Fitting an antibody to the charged loops of enamine/imine deaminase

A surface rich in charged side chains is already well served by water, and a binder must pay for the hydration it strips away. This site on an Actinomycetes enamine/imine deaminase posed that problem, being mostly loops in which arginines and carboxylates mingled with a few aromatic rings. All structures and binding outcomes here came from prediction, and none was measured.

Target sequence: MTVQRAEKIATSPDWYVPYKISQAIKANGLIHVSGQAGIDERGRTVSDEFLAQGRQAFANIRRVLAEAGADLDDVVKVGIFVTDMAANLDKVIALRGEFLSEPYPADTLLEVSALARPDWQIEVEVTALAR

Starting antibody Fv: VH: QVQLVQSGAEVKKPGASVKVSCKASGYTFTSYDIHWVRQAPGQGLEWMGRIKPKGGLTKYAPRLQDRVTMTRDTSTSTVYMELSSLRSEDTAVYYCARQSKSGSLDYWGQGTTVTVSS VL: DVVMTQSPLSLPVTLGQPASISCKSSQSDPFLEDGGGLHWFQQRPGQSPRRLIYKLDNRASGVPDRFSGSGSGTDFTLKISRVEAEDVGVYYCMQNSTVPATFGQGTRLEIK

Here is the predicted structure of the unmutated complex.
Amino acid sequence: MTVQRAEKIATSPDWYVPYKISQAIKANGLIHVSGQAGIDERGRTVSDEFLAQGRQAFANIRRVLAEAGADLDDVVKVGIFVTDMAANLDKVIALRGEFLSEPYPADTLLEVSALARPDWQIEVEVTALAR
Amino acid sequence: QVQLVQSGAEVKKPGASVKVSCKASGYTFTSYDIHWVRQAPGQGLEWMGRIKPKGGLTKYAPRLQDRVTMTRDTSTSTVYMELSSLRSEDTAVYYCARQSKSGSLDYWGQGTTVTVSS
Amino acid sequence: DVVMTQSPLSLPVTLGQPASISCKSSQSDPFLEDGGGLHWFQQRPGQSPRRLIYKLDNRASGVPDRFSGSGSGTDFTLKISRVEAEDVGVYYCMQNSTVPATFGQGTRLEIK
Repeated sequence: MTVQRAEKIATSPDWYVPYKISQAIKANGLIHVSGQAGIDERGRTVSDEFLAQGRQAFANIRRVLAEAGADLDDVVKVGIFVTDMAANLDKVIALRGEFLSEPYPADTLLEVSALARPDWQIEVEVTALAR
Repeated sequence: QVQLVQSGAEVKKPGASVKVSCKASGYTFTSYDIHWVRQAPGQGLEWMGRIKPKGGLTKYAPRLQDRVTMTRDTSTSTVYMELSSLRSEDTAVYYCARQSKSGSLDYWGQGTTVTVSS
Repeated sequence: DVVMTQSPLSLPVTLGQPASISCKSSQSDPFLEDGGGLHWFQQRPGQSPRRLIYKLDNRASGVPDRFSGSGSGTDFTLKISRVEAEDVGVYYCMQNSTVPATFGQGTRLEIK
């Protein structure tokens, strides 16, 4: 059986069309989800509060994974990028506990000087197993 | 109780430099960027640049980048804007302003008048 | 640079009447098109500017509900439903989507 190079995964609406990136790509038994910010389906930042943005970022990941028939329990690697680590490290740990479970995925947590929009405080990317 | 308090008025000759200070209080200094905006007499607002106090990283308006330097001192919660090779066109009120988490400028200093006269 | 063009530049208004200020950008990008990078400031005579509306349509603390913002794409509007004497001043739009951040030329609102 011939394997396709990659399969685009998208929600309806696809809030990443204006940025010219795919929400996720499925290839070789993995789902690679683009970094999700705390934005709604219109691409608007949902809140100026860190936790609200983090919850929305994970909700966006869950919705994208669902389009590929997967969920957060299939996540094996997480990348978390924040603009103010000192203020928010405890909140990042809380977000992991809220949305992920044992065995917790492999993880990279970084502070960055900026994300793509001035009001973004957190961005989360994941790699998940395809079902 | 967020405040940005700027240094006093300056009178300078063409070719000199000026350094304006902006002391922040009432919030965590390193968590918010500071912008500088100037306003010539009877004119609108002109963005000059911004500094990230945590690492000192700056971005400047292209028209000014050869003459402007922004620095900060985290121990005194103060940012500085220095403009060199002054011209009469640099006569203006200079404002510092804090970037909010929304990306807007939520608190402004009182302004510092810089007069450049020959 | 993104040029922000305001109109009108001078706006005489009768007390109690509505006022509308246009702000148009010379370029667009996704952040500016949804208004997330578009902000409004008010400068009263002799004062520093103050934040009025941020991210298109959010009123800053202490700003009366007679002020509203709207728009999309490259076209944005600030409206005052009923002008009061305290509204005299200059109004600026600003984009903070791309560097350098840029302001409109300002609209001077006055009571006629």

The prefixes H: and L: mark the binder's heavy and light chains, each numbered sequentially, and unprefixed residues belong to the target. Each variant was built on and compared with the reference, the best design up to that point.

The first variant was H:Gly55→Tyr/L:Lys55→Tyr. The glycine had no lasting target contact, while the lysine formed salt bridges with Asp48 and Asp119. The predicted outcome was a large loss of binding, and the reference stayed. No reliable bound structure emerged to explain why.

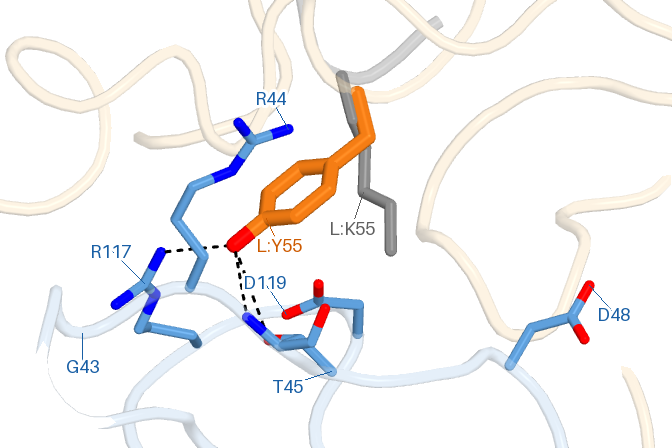
L:Lys55→Tyr is shown near Asp48 and Asp119, with the old side chain gray, the new one orange and target residues blue. Each close-up shows one of several predicted models, with close polar atoms joined by dashes; the text goes by what most predictions agree on, which may be fewer bonds.

The same pair returned within H:Gly55→Tyr/H:Gly103→Ala/L:Lys55→Tyr/L:Ser97→Thr. H:Gly103 had grazed Pro118, and L:Ser97 had no regular partner. The computed effect on binding was strongly favorable, and this variant became the reference.

H:Tyr55 hydrogen-bonded to Glu111 and rested against Ser113, while H:Ala103 fitted against Pro118 and Asp119. L:Tyr55 lay along Thr45 and Asp119, hydrogen-bonded to the latter and made a backbone hydrogen bond with Arg44, which also gained a salt bridge to L:Asp57. Since the tyrosines alone had fared badly, the alanine, the threonine or both made the difference. Alanine was the likelier, because L:Thr97 found no steady contact.

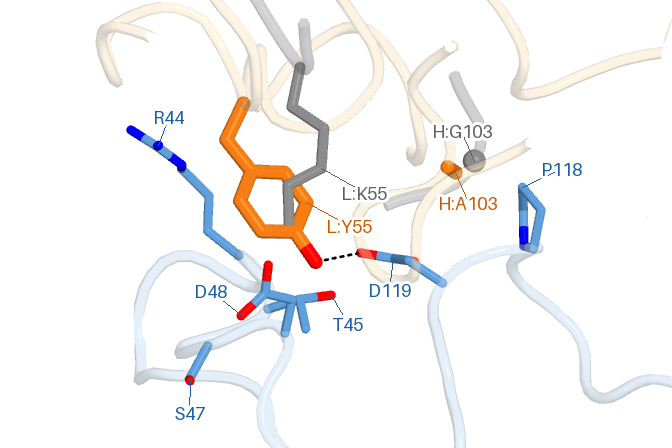
L:Lys55→Tyr/H:Gly103→Ala is shown with Arg44, Thr45, Pro118 and Asp119.

Next came H:Tyr55→Leu/L:Phe31→Tyr/L:Gly36→Arg/L:Asp57→Phe. H:Tyr55 had bonded to Glu111, L:Phe31 had lain against Tyr19 and Arg117, L:Gly36 had brushed Arg117, and L:Asp57 had paired with Arg44. Once these changes were introduced, the modelled interaction weakened sharply, and they were dropped. The binder could not be placed with confidence, but removing polar partners and bringing a positive charge near Arg117 were plausible costs.

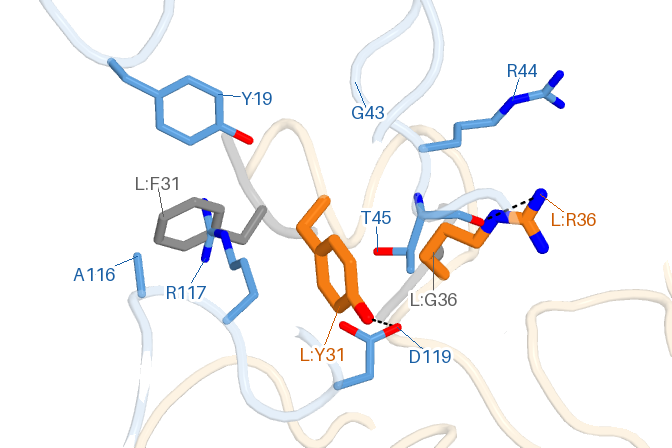
L:Phe31→Tyr/L:Gly36→Arg is shown with Tyr19, Arg44 and Arg117.

H:Ala103→Gly/L:Tyr55→Lys restored two starting residues, replacing the methyl against Pro118 and Asp119 and the tyrosine spanning Arg44, Thr45 and Asp119. Applied to the reference, the pair strongly disfavored predicted binding and was discarded. No dependable complex resulted. Evidently H:Tyr55 and L:Thr97 could not sustain the earlier gain by themselves.

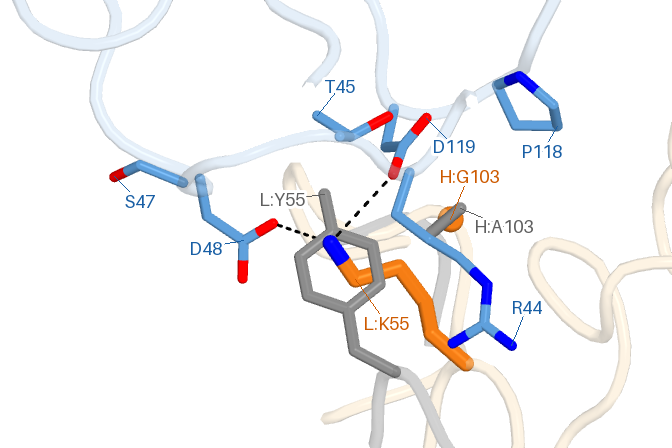
L:Tyr55→Lys/H:Ala103→Gly is shown with Thr45, Asp48, Pro118 and Asp119.

H:Ser31→Asn/H:Tyr55→Thr altered the serine hydrogen-bonded to Asp84 and the tyrosine engaging Glu111 and Ser113. With both changes present, the binder's hold was expected to loosen greatly, so neither was kept. The bound geometry was uncertain, though threonine probably held its hydroxyl too close to the backbone to reach Glu111.

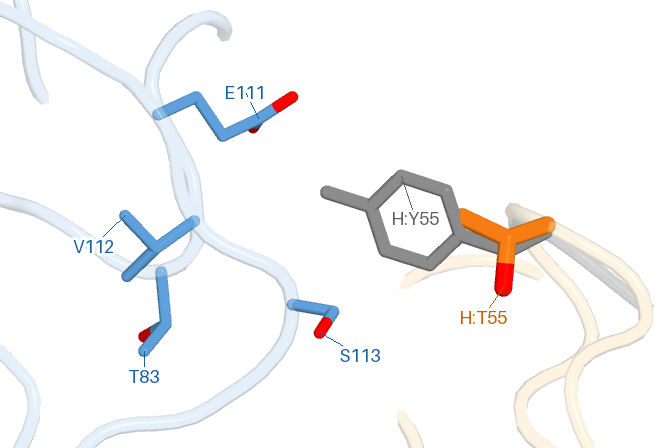
H:Tyr55→Thr is shown with Glu111, Val112 and Ser113.

H:Lys54→His/L:Asp57→Glu changed the salt-bridge partners of Glu111 and Arg44, respectively. If the binder took on this pair, its engagement would be severely impaired according to the prediction, and the reference stood. No trustworthy structure was obtained. Histidine, shorter than lysine and mostly neutral, may have served Glu111 poorly, and glutamate's extra methylene may have misplaced its charge.

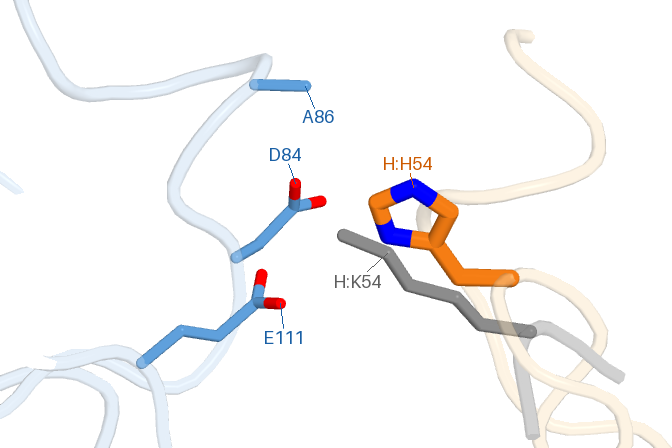
H:Lys54→His is shown with Asp84, Ala86 and Glu111.

H:Ser31→Arg/L:Tyr55→Ile replaced the serine at Asp84 and the tyrosine at Arg44, Thr45 and Asp119. The computed outcome was a large loss of binding, and the variant was set aside. H:Arg31 formed a salt bridge with Asp84 and touched Ala87, but L:Ile55 only skimmed Arg44 and Asp119. Losing the tyrosine's ring and hydrogen bonds probably outweighed anything the new ion pair offered.

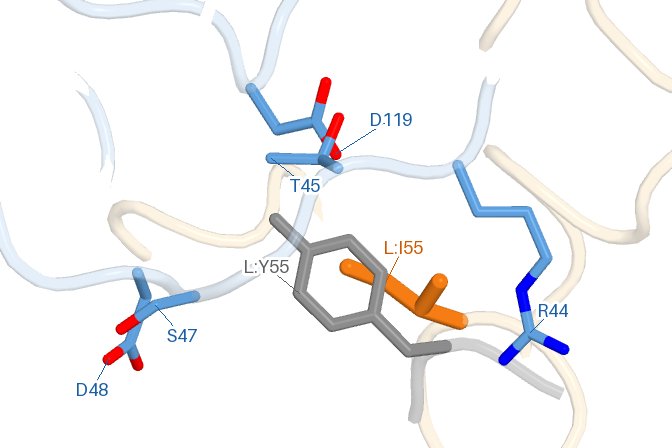
L:Tyr55→Ile is shown with Arg44, Thr45 and Asp119.

Another variant combined H:Lys52→Asn/H:Leu57→Asn/H:Lys101→Asn/H:Ala103→Tyr. H:Lys52 had hydrogen-bonded to the Ser113 backbone, H:Leu57 had grazed that serine, H:Lys101 had leaned on Gln121, and H:Ala103 had met Pro118 and Asp119. The predicted effect on binding was strongly unfavorable, and nothing was carried forward. Tyrosine may have been too bulky for alanine's place, but without a credible complex no single change could be blamed.

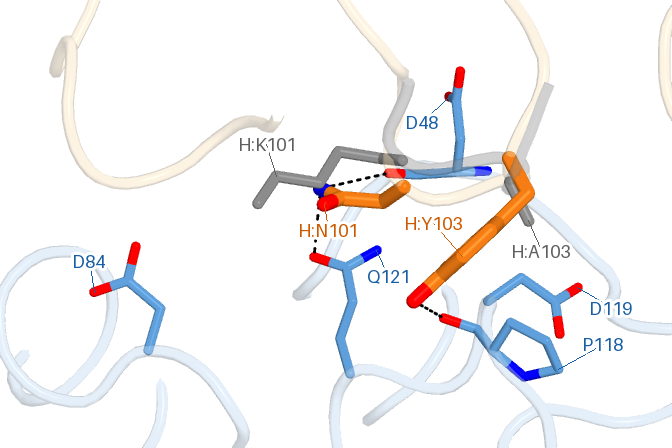
H:Lys101→Asn/H:Ala103→Tyr is shown with Pro118, Asp119 and Gln121.

In H:Ser102→Ala/L:Asp29→Glu, the serine had lightly touched Asp48 and Asp119, and the aspartate had no consistent partner. Once the pair was introduced, the modelled interaction weakened greatly, leaving the reference in place. The new residues made much the same contacts as the old. Elsewhere, H:Lys101 left Gln121 and L:Asp34 left Arg44, while L:Phe31 reached Ala116 and L:Tyr55 hydrogen-bonded to Thr45. These mixed shifts did not explain so large a decline.

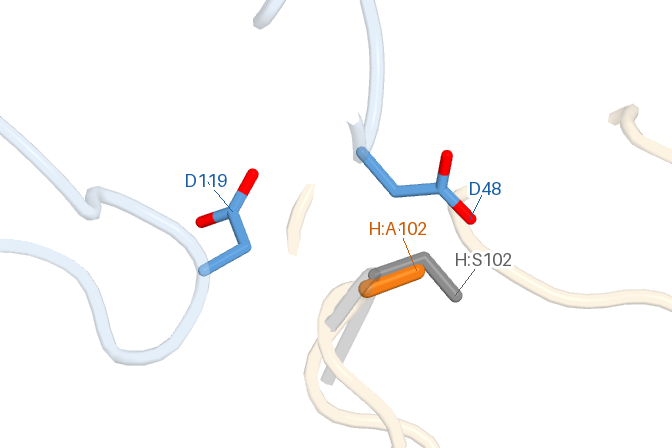
H:Ser102→Ala is shown with Asp48 and Asp119.

L:Phe31→Met/L:Leu32→Phe exchanged the ring lying against Tyr19 and Arg117 and a neighboring leucine with no stable contact. Applied to the reference, the pair favored predicted binding and was adopted. L:Met31 nestled among Tyr16, Tyr19 and Trp120, L:Phe32 covered Gly43 and Arg44, and Arg117 switched its salt bridge from L:Asp34 to L:Asp29. Flexible, polarizable methionine plausibly suited the aromatic cluster, although its contribution could not be separated from its neighbor's.

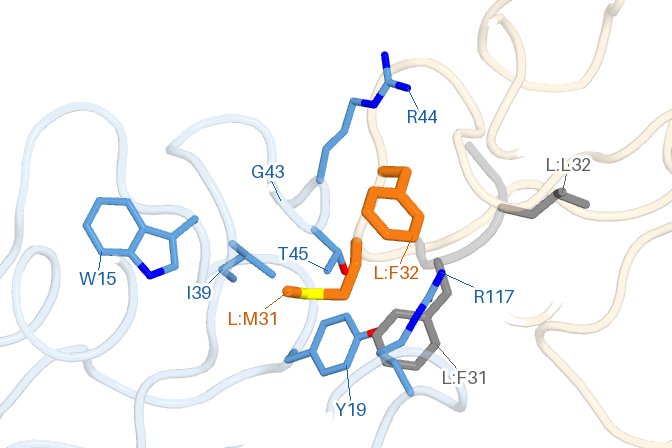
L:Phe31→Met/L:Leu32→Phe is shown with Tyr19, Gly43, Arg44 and Arg117, the old binder overlaid on the new pose.

L:Met31→Phe/L:Tyr55→Lys put starting residues back at that aromatic cluster and at the patch formed by Arg44, Thr45 and Asp119. With both present, the hold on the target was expected to loosen markedly, and the variant was rejected. L:Phe31 contacted Tyr19, Ala116 and Arg117 but missed Tyr16 and Trp120. L:Lys55 regained its bridges to Asp48 and Asp119, Arg117 returned to L:Asp34, and H:Tyr55 slipped off Ser113. The restored ion pairs apparently could not repay the lost packing, perhaps because of their desolvation cost.

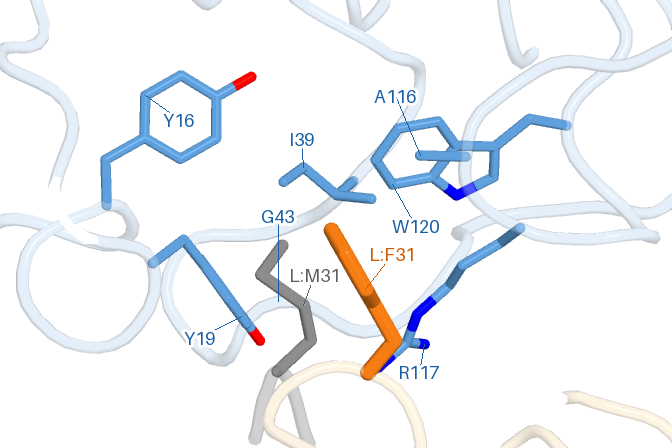
L:Met31→Phe is shown with Tyr16, Tyr19, Arg117 and Trp120.

L:Phe32→Glu/L:Gly37→Leu replaced the ring over Gly43 and Arg44 and a glycine without a regular target contact. On taking these changes, the binder was predicted to show enhanced engagement, and it became the reference. L:Glu32 still rested on Gly43 and Arg44, so that contact needed no ring. L:Leu37 reached Pro118 and Asp119, and L:Tyr55 extended its contact to Asp48. The leucine probably filled a gap, while glutamate may have suited the nearby arginines even without a salt bridge.

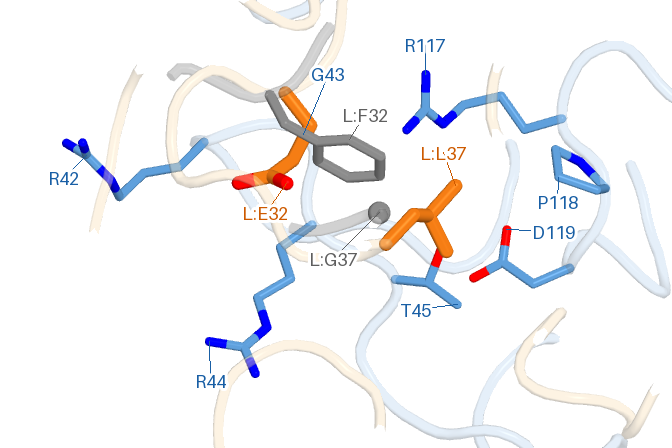
L:Phe32→Glu/L:Gly37→Leu is shown with Gly43, Arg44, Pro118 and Asp119.

H:Leu57→Ile/L:Asp29→Asn changed a leucine at the fringe of Ser113 and the aspartate paired with Arg117. The predicted outcome was a loss of binding, and the reference was retained. H:Ile57 remained marginal, whereas L:Asn29 lost steady contact with the target. Neutralizing the partner of Arg117 was therefore the likelier cause.

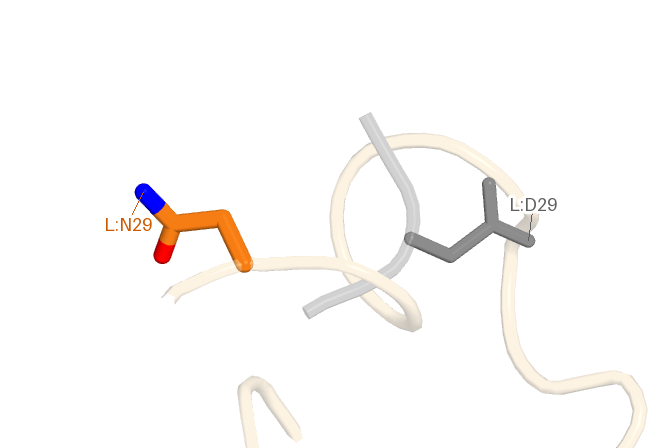
L:Asp29→Asn is shown with the old binder overlaid on the new pose and no target residue near enough to draw.

In H:Lys101→Asn/L:Pro30→Tyr, the lysine had rested against Gln121, and the proline had just reached Pro18 and Tyr19. The computed call on binding was strongly unfavorable, and the pair was not kept. Yet H:Asn101 touched both Asp48 and Gln121, and L:Tyr30 settled against Pro18, so the contacts did not account for the loss. The lysine's charge or the proline's restraint on its loop may have mattered.

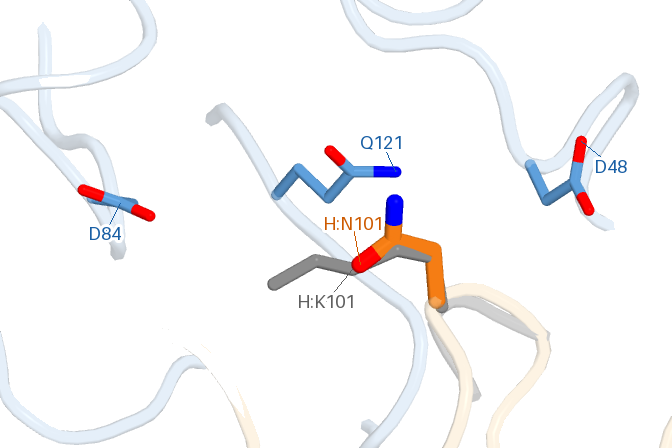
H:Lys101→Asn is shown with Asp48, Asp84 and Gln121.

The best design overall carried H:Gly55→Tyr/H:Gly103→Ala/L:Phe31→Met/L:Leu32→Glu/L:Gly37→Leu/L:Lys55→Tyr/L:Ser97→Thr. It had a confidently modelled interface and was predicted to bind far better than the start.

Final sequence: VH: QVQLVQSGAEVKKPGASVKVSCKASGYTFTSYDIHWVRQAPGQGLEWMGRIKPKYGLTKYAPRLQDRVTMTRDTSTSTVYMELSSLRSEDTAVYYCARQSKSASLDYWGQGTTVTVSS VL: DVVMTQSPLSLPVTLGQPASISCKSSQSDPMEEDGGLLHWFQQRPGQSPRRLIYYLDNRASGVPDRFSGSGSGTDFTLKISRVEAEDVGVYYCMQNTTVPATFGQGTRLEIK

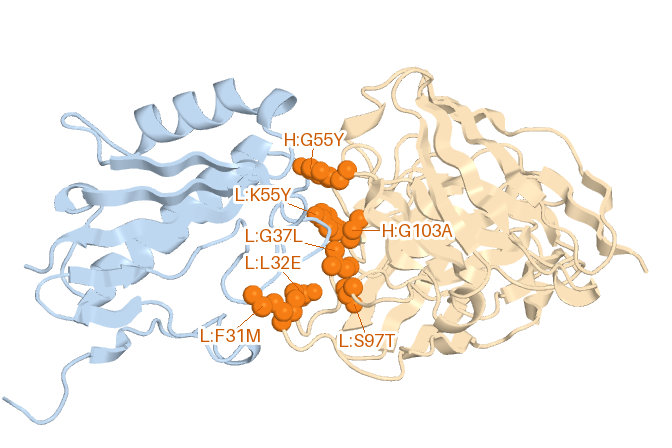
The whole final complex is shown with the target pale blue, the binder pale orange and side chains differing from the start as orange spheres.

Taken together, the predictions favored close packing around Pro118 and Asp119, supplied by a small side chain at H:103, an aliphatic one at L:37 and a hydrogen-bonding aromatic at L:55. They also favored flexible methionine at L:31 against Tyr16, Tyr19 and Trp120, a side chain at L:32 lying on Gly43 and Arg44, and tyrosine at H:55 reaching Glu111. Around these, the preferred design placed carboxylates at L:29, L:34 and L:57 opposite Arg117, Arg42 and Arg44, lysines at H:54 and H:101 by Glu111 and Gln121, and a small hydroxyl at H:31 by Asp84.

The predictions disfavored variants that replaced either of those tyrosines, put a large ring at H:103 or disturbed the charged partners of Glu111, Arg44 and Arg117. Because changes always came in groups, these preferences applied to combinations, and an added salt bridge was no assurance of better predicted binding when packing was lost with it.